# Side-chain substitutions in a nanobody against pantetheine-phosphate adenylyltransferase

The target was pantetheine-phosphate adenylyltransferase from Actinomycetaceae.

Target sequence: MVTALFPGSFDPVTNGHLDLITRAAQIFDHVVVAVGFNMAKPGWMSVAQRVELLRRTVEDQLELDNVSVGQFEGLTTDYAEHVGATVIIKGSRSSADWEWEYTQAAVNRKLSGIDTLILPADSQWATLSSSIVRELARYGAPLEGLVPPLVAAAIDGRHSELSQQSNASTLDLEEAKDREDGAGKQRPVS

Starting nanobody, numbered sequentially along the chain: QVQLQESGGGLVQPGGSLRLSCAASGSIASFDFMGWYRQAPGKQREQVATILSNGKTVYADSVKGRFTISRDNAKNTVYLQMNSLKPEDTAVYYCNARDYEDAFDSTASWGQGTQVTVSS

Predicted structure:
């Protein structure tokens, strides 16, 4: 039995990520898709939101029963050991990505003995990234075909709500206070 | 996208020392990997030293014991202290930064490079 770890920020998850998750789930007995975070750098979406969107997409859209979703802070190789993964899966969209994944794989192997397998991205996803999705979202551009439907809906709701708050300054102050982030709380590990 | 600028390169005699700096345009506290790479003419770029977010370091065998990577999050700067330099260390040295998103979202952040020349 081989468990693979597929780490990323998934901020947000994209259809390029889903392609890789699906392909990894066909190769390995189990795949852990894990949201990596650093408390010093808050993401665009909260870690809890990223995990929940991933979990629902894997279960409802992909219908994969050998994929679980987790979260971690710190070294990818430490989390791999924690979940019993013996291999790390990464994607590559370009020659520049390949050079970096090769270097990270070598570092991770030296630290832990855990190997990395690198999957080339399908050409249709070669230019897709979470950064591009975040940029499109800032301008209210359509996201169909780029992200899972649940992710698109979450982004549309966020964009519409932020625009309304920007136009109602008094309400913005109260809503910002009511939306206090839970930054000091640990999230359960599944 | 953070921008990186290397400095501190130059001409030095064998056995000498240099300290490279890599200044970032934004916070470096959130990067999972920061490191120094080098490329000699006609060769592929190679990893020299990497520092992880928790402070762990990894060195190429050829520089272990002679080079030290460090970071100063308050100054958004990564350093490479290079001691006991050899002619084989002659290369352009590049700083790099990555986080979890770099595998899927964007090009890695690279500096422009700084030349280190070690000649007798």
């Amino acid at each position: 039995m081989v468990t693979a770890l597929f780490p990323g920020s998934f901020d947000p998850v994209t259809n390029g990520h889903l392609d890789l998750i699906t392909r990894a789930a066909q190769i390995f007995d189990h795949v852990v898709v894990a949201v990596g975070f650093n408390m010093a750098k808050p993401g665009w979406m909260s870690v809890a939101q990223r995990v929940e969107l991933l979990r629902r997409t894997v279960e409802d859209q992909l219908e994969l029963d050998n994929v679980s979703v987790g979260q971690f802070e710190g070294l990818t190789t430490d989390y791999a050991e924690h979940v019993g993964a013996t291999v790390i899966i990464k994607g590559s969209r370009s020659s520049a990505d390949w050079e970096w994944e090769y270097t990270q794989a070598a570092v991770n192997r030296k630290l832990s003995g855990i190997d990395t397998l690198i999957l080339p991205a399908d050409s249709q996803w070669a230019t897709l990234s979470s950064s591009i999705v975040r940029e499109l979202a800032r301008y209210g551009a359509p996201l169909e075909g780029l992200v899972p439907p649940l992710v698109a809906a979450a982004i549309d709701g966020r964009h519409s709500e932020l625009s309304q708050q920007s136009n109602a300054s008094t309400l913005d102050l109260e809503e910002a206070k009511d939306r206090e982030d839970g930054a000091g709380k640990q999230r359960p590990v599944s | 996208q953070v921008q990186l600028q290397e400095s501190g390169g130059g001409l030095v005699q064998p056995g000498g020392s240099l300290r490279l700096s890599c200044a970032a345009s934004g916070s470096i506290a959130s990067f999972d990997f920061m490191g120094w790479y080098r490329q000699a003419p006609g060769k592929q770029r190679e990893q020299v030293a990497t520092i992880l977010s928790n402070g762990k370091t990894v060195y190429a065998d050829s520089v272990k014991g002679r080079f030290t990577i460090s970071r100063d999050n308050a100054k958004n700067t990564v350093y490479l202290q290079m001691n006991s330099l050899k002619p084989e260390d002659t290369a352009v040295y590049y700083c790099n930064a990555r986080d979890y998103e770099d595998a899927f979202d964007s090009t890695a952040s690279w500096g422009q490079g700084t030349q280190v020349t070690v000649s007798s």

All structures and binding effects described here were computed, not measured.

## 1. R98F and A108D

The variant carrying R98F and A108D was predicted to bind far worse than the starting design, which remained the baseline. Binder Arg98 and Ala108 had both rested against target Trp100, with the arginine also forming a salt bridge to target Glu101. Phenylalanine cannot supply that charge, but no reliable pose emerged to show what changed.

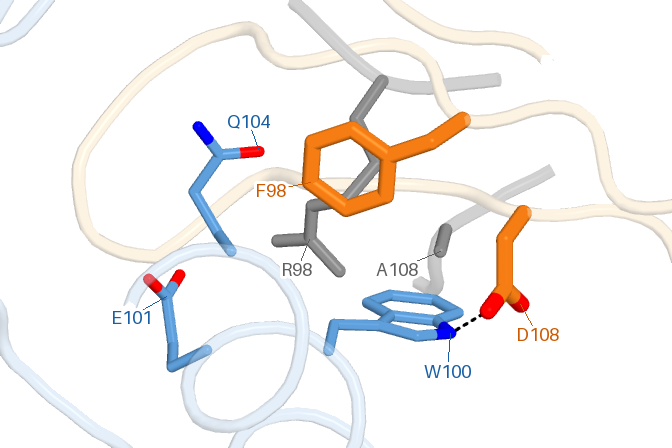
R98F and A108D with target Trp100, Glu101 and Gln104, showing old side chains in gray, new ones in orange and target residues in blue. Each close-up shows one of several predicted models, with close polar atoms joined by dashes; the discussion ignores those that don't recur across predictions.

## 2. R98F and Y100F

Pairing R98F with Y100F was computed to be unfavorable. Binder Tyr100 had nestled among target Gly8, Gly36, Phe37 and Phe72 and hydrogen-bonded to the Gly74 backbone. Both substitutions removed polar groups from the CDR3 loop, but the complex was too uncertain to separate their effects.

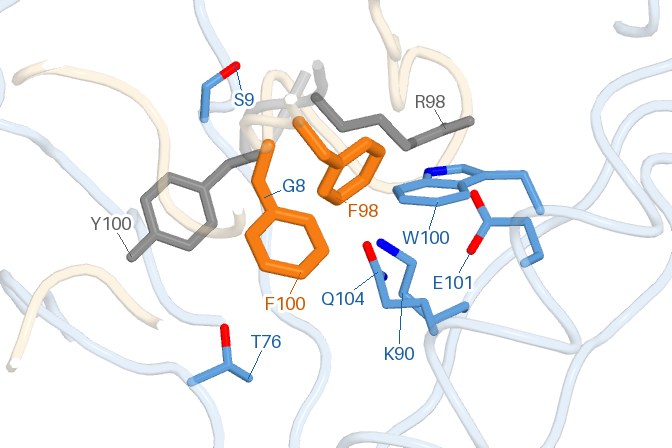
Y100F and R98F with target Gly8, Ser9, Trp100 and Glu101.

## 3. L52F, Y59E, Y100F and S106E

Together, L52F, Y59E, Y100F and S106E came out about level in the prediction and were not kept. Binder Phe100 still lay against target Gly36, Phe37 and Phe72, trading the hydrogen bond to Gly74 for a backbone bond with Ser9. In CDR2, Phe52 lost target Leu111 and Glu59 lost the backbone bond to target Lys110, while CDR3's Glu106 stayed peripheral. The Tyr100 hydroxyl may have been dispensable, although opposing effects could have cancelled.

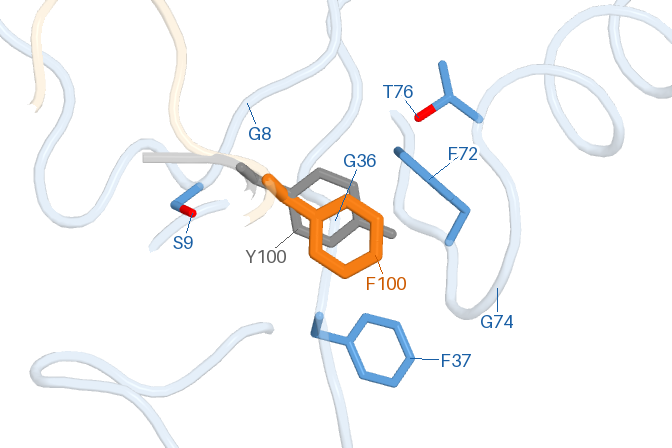
Y100F with target Ser9, Gly36, Phe37, Phe72 and Gly74.

## 4. T50M, R98F, D102H and A108W

The combination of T50M, R98F, D102H and A108W came out far behind in the prediction. Binder Thr50 and Asp102 had made little or no contact, whereas Arg98 and Ala108 adjoined target Trp100. Aromatic rings might have crowded that tryptophan, though this remained a guess without a dependable pose.

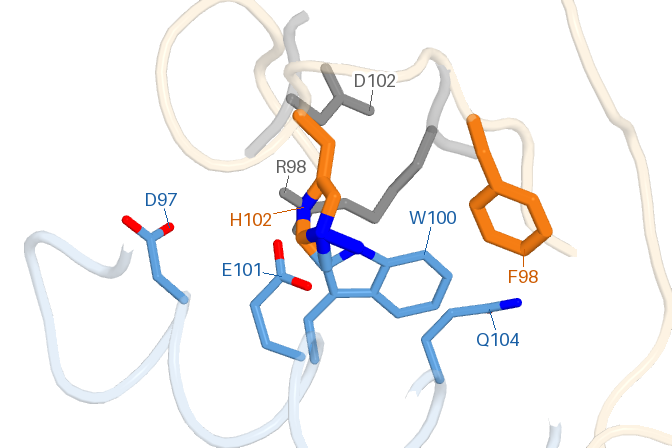
D102H and R98F with target Asp97, Trp100, Glu101 and Gln104.

## 5. A108P

On its own, A108P was predicted to bind far better, and this variant became the baseline. The CDR3 proline preserved alanine's contact with target Trp100 and also reached Asp97. Elsewhere, binder Arg45 gained a salt bridge to target Glu99, while binder Tyr59 lost its bond to target Lys110. Proline adds nonpolar surface and restricts the backbone, so it may have steadied a well-fitting loop shape.

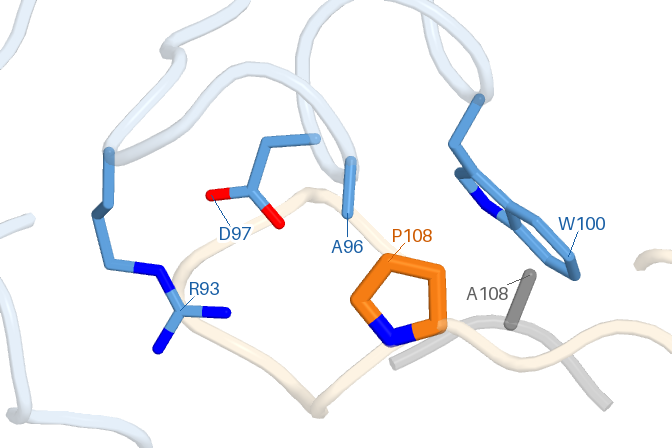
A108P with target Arg93, Ala96, Asp97 and Trp100.

## 6. L52P, N54H, D105Y and T107I

Introducing L52P, N54H, D105Y and T107I was computed to be strongly unfavorable. In the baseline, binder Asp105 hydrogen-bonded to target Ser9, Phe10 and His17, and binder Leu52 touched target Leu75 and Leu111. Tyrosine may have been too bulky for that polar niche, and proline may have distorted CDR2, but the variant could not be placed with confidence.

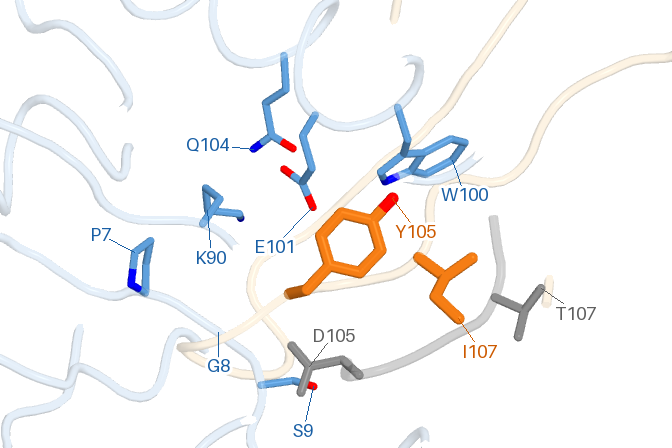
D105Y and T107I, laid onto the earlier design's pose, with target Pro7, Gly8, Ser9 and Trp100.

## 7. F33G, K56N, R98F and T107D

With F33G, K56N, R98F and T107D, the nanobody was predicted to bind far worse. Gly33 in CDR1 lost phenylalanine's contacts with target Gln104 and Val107, and binder Asn56 only grazed target Leu111. Binder Phe98 still met target Trp100, but Asp107 found no steady partner. The pose also shifted, so no single lost contact could be blamed.

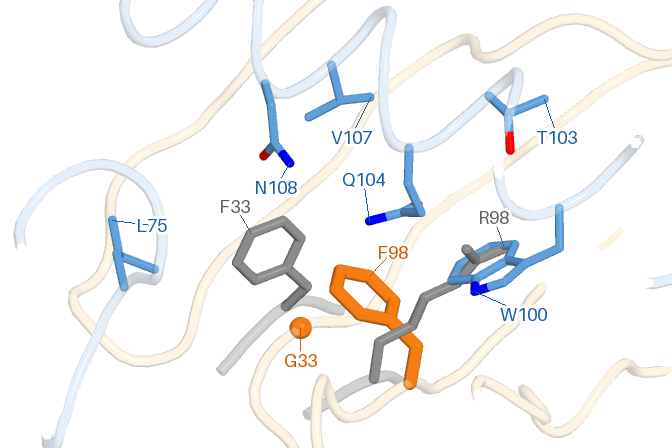
R98F and F33G with target Trp100, Thr103, Gln104 and Val107.

## 8. Y59D

Predicted binding was essentially unchanged by Y59D, so the baseline stood. Tyrosine and aspartate at this CDR2 position both merely brushed target Lys110. Placing an opposite charge nearby was not enough to create a salt bridge.

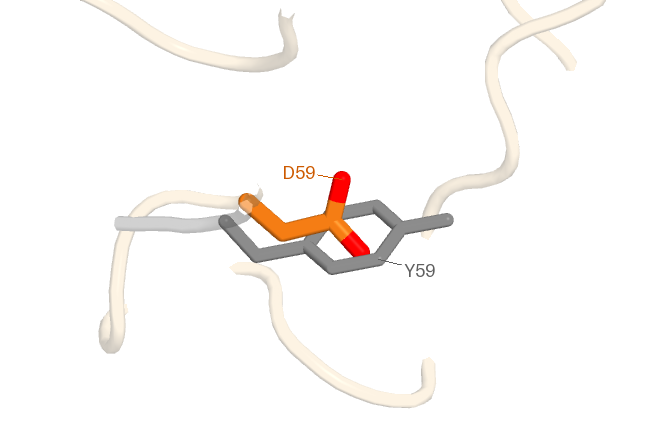
Y59D, with no target residue close enough to be drawn.

## 9. R98Q, E101K, D102V and F104Y

A CDR3 bearing R98Q, E101K, D102V and F104Y came out far behind in the prediction. Binder Gln98 added a hydrogen bond to target Trp100, but Val102 lost target Phe6 and Gly91, and Tyr104 lost its backbone bonds to target Ser130. The pose moved, and binder Asp99 no longer paired with target Lys41. Changing several charges at once may have reorganized the loop.

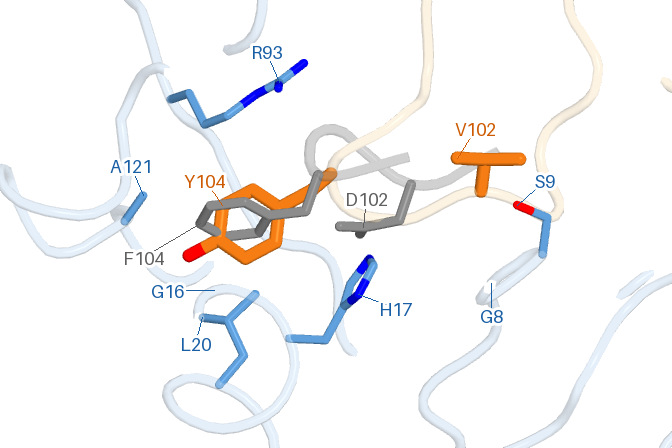
F104Y and D102V with target Gly16, His17, Leu20, Arg93 and Ala121.

## 10. N96L

The single substitution N96L was computed to be strongly unfavorable. Leucine at the base of CDR3 lay against target Trp100 just as asparagine had, so the local contacts did not explain the result. Binder Glu101 lost its backbone bond to target Lys90 and Asp102 left target Phe6, hinting at an indirect effect on the loop, although other contacts appeared.

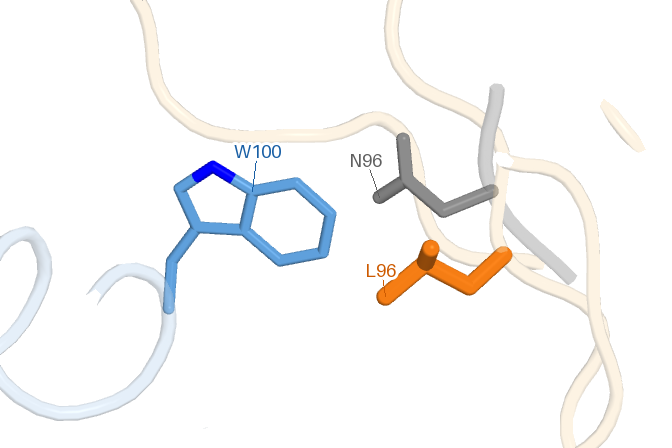
N96L beside target Trp100.

## 11. D32A and T107D

The pair D32A and T107D came out ahead in the prediction and was carried forward. Binder Thr107 had only skimmed target Arg93, whereas Asp107 formed a salt bridge with it. In CDR1, Ala32 made no lasting contact, but neighboring Phe31 reached target Lys41. The salt bridge was a plausible cause, though T107D was never isolated and had formed no such bridge in variant 7.

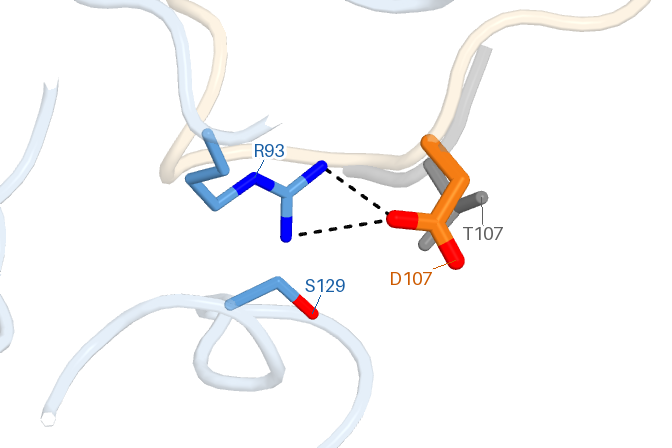
T107D with target Arg93 and Ser129.

## 12. R98V and D105Y

The variant with R98V and D105Y was predicted to bind far worse than the new baseline. Binder Val98 still touched target Trp100 but lacked arginine's hydrogen bonds to that residue's backbone and to Thr103. In a shifted pose, binder Tyr105 abandoned the polar network around target Ser9, His17 and Ser131 for Asp97 and Trp100. Packing apparently could not replace those hydrogen bonds.

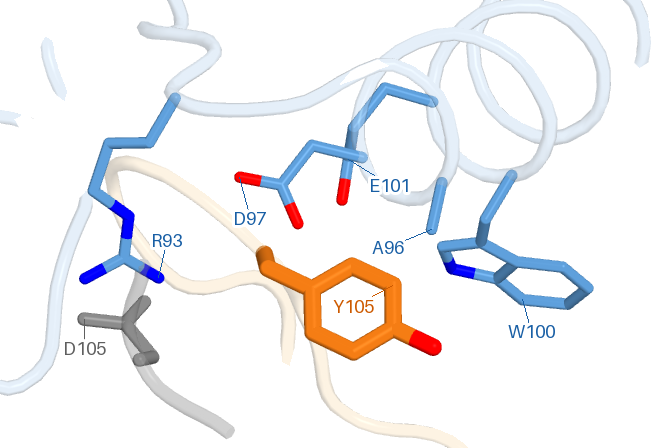
D105Y, with the old binder laid onto the new pose, beside target Arg93, Asp97 and Trp100.

## 13. S30D, R98Y, D107G and P108S

Combining S30D, R98Y, D107G and P108S was computed to be highly unfavorable. Binder Gly107 lost the salt bridge to target Arg93, and Ser108 lost proline's contacts with target Ala96, Asp97 and Trp100. A new hydrogen bond from binder Tyr98 to target Gln104 did not compensate. Glycine and serine probably also loosened the loop.

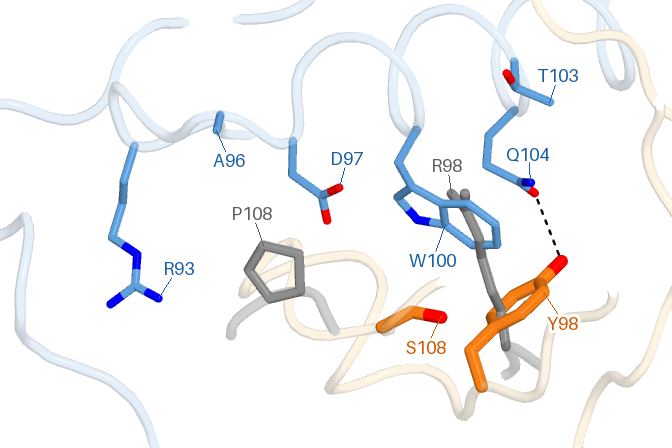
R98Y and P108S with target Ala96, Asp97, Trp100 and Gln104.

## 14. A32E, F33L, A103G and F104W

With A32E, F33L, A103G and F104W, the nanobody was predicted to bind better and became the baseline. Unlike alanine, binder Glu32 reached target Leu75 and hydrogen-bonded to Thr76, while Leu33 retained contact with target Val107. Binder Trp104 occupied phenylalanine's pocket among target Gly16, His17, Leu20, Arg93 and Ala121, gaining Gly91 but losing Trp125. Binder Gly103 gave up its own contact with that glycine, perhaps making room for the larger ring. No substitution could be credited individually.

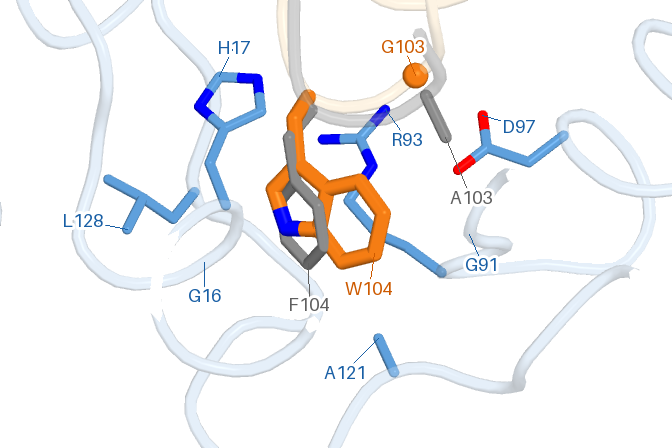
F104W and A103G with target Gly16, His17, Gly91, Arg93 and Ala121.

## 15. V58A

V58A left the nanobody far behind in the prediction. Val58 in CDR2 had fitted against target Val107, Lys110 and Leu111, whereas alanine scarcely reached the latter two. Trimming the side chain likely left this largely hydrophobic patch underfilled.

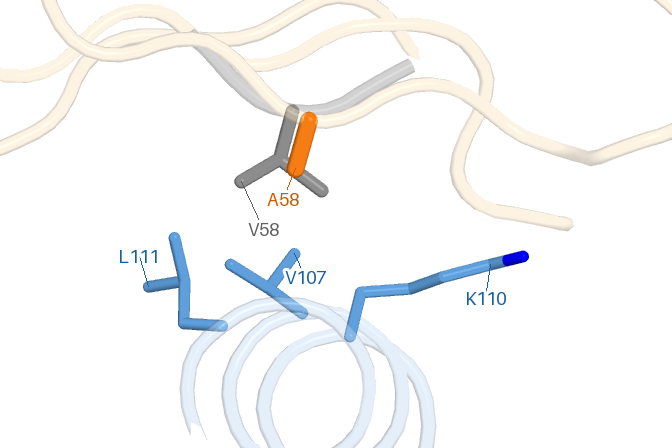
V58A with target Val107, Lys110 and Leu111.

## 16. V58F

Enlarging the same residue through V58F was computed to be unfavorable. Binder Phe58 kept target Leu111 but lost Val107 and Lys110, and framework Gln44 and Arg45 lost contacts with target Tyr102. Alongside the alanine result, this suggested that the patch suited valine's compact, branched shape.

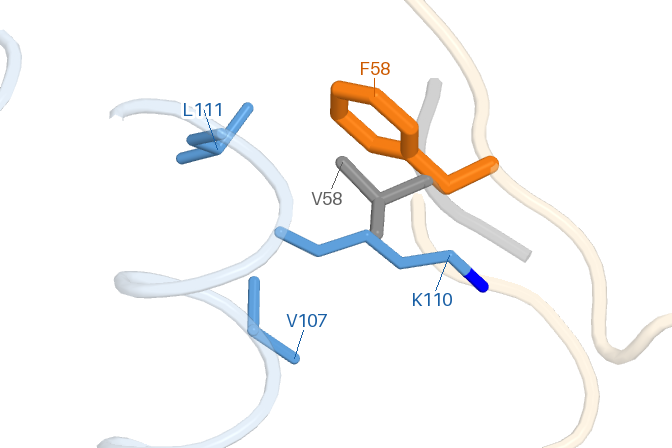
V58F with target Val107, Lys110 and Leu111.

## 17. Y100S

The Y100S variant was predicted to bind far worse. Binder Tyr100 had filled the space among target Gly8, Gly36, Phe37 and Phe72 and bonded to Gly74, while serine made only glancing contact with target Ser9. Since phenylalanine was tolerated within variant 3, the ring probably mattered more than the hydroxyl.

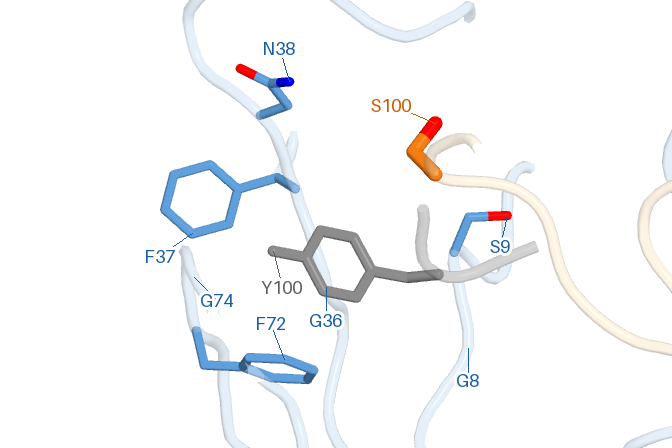
Y100S with target Gly8, Ser9, Gly36, Phe37, Phe72 and Gly74.

## The resulting design

Variant 14 was the best overall and was predicted to bind far better than the start. Its net substitutions were D32E, F33L, A103G, F104W, T107D and A108P, and its interface was modelled with confidence.

Final nanobody: QVQLQESGGGLVQPGGSLRLSCAASGSIASFELMGWYRQAPGKQREQVATILSNGKTVYADSVKGRFTISRDNAKNTVYLQMNSLKPEDTAVYYCNARDYEDGWDSDPSWGQGTQVTVSS

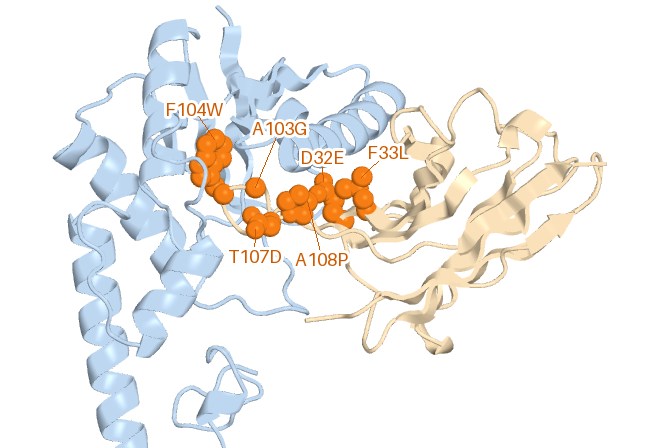
The final complex, with the target in pale blue, the binder in pale orange and side chains that differ from the start as orange spheres.

## What this target wants from a binder

The predictions favored a CDR3 with aromatic anchors: Tyr100 beside target Phe37 and Phe72, and Trp104 beside target His17 and Leu20. Binder Pro108, the only improvement isolated, joined Asn96, Arg98 and Trp110 around target Trp100. Binder Leu33, Leu52 and the closely fitted Val58 covered the hydrophobic surface of target Leu75, Val107 and Leu111.

Acidic binder residues were favored where they reached a definite partner: Glu32 at target Thr76, Asp105 at target Ser9 and Asp107 at target Arg93.

The predictions argued against shrinking or enlarging binder Val58, removing the ring at position 100, or placing leucine at 96. Every variant that replaced Arg98 or put tyrosine at 105 also fell behind, so those changes looked worth avoiding, although neither was tried alone.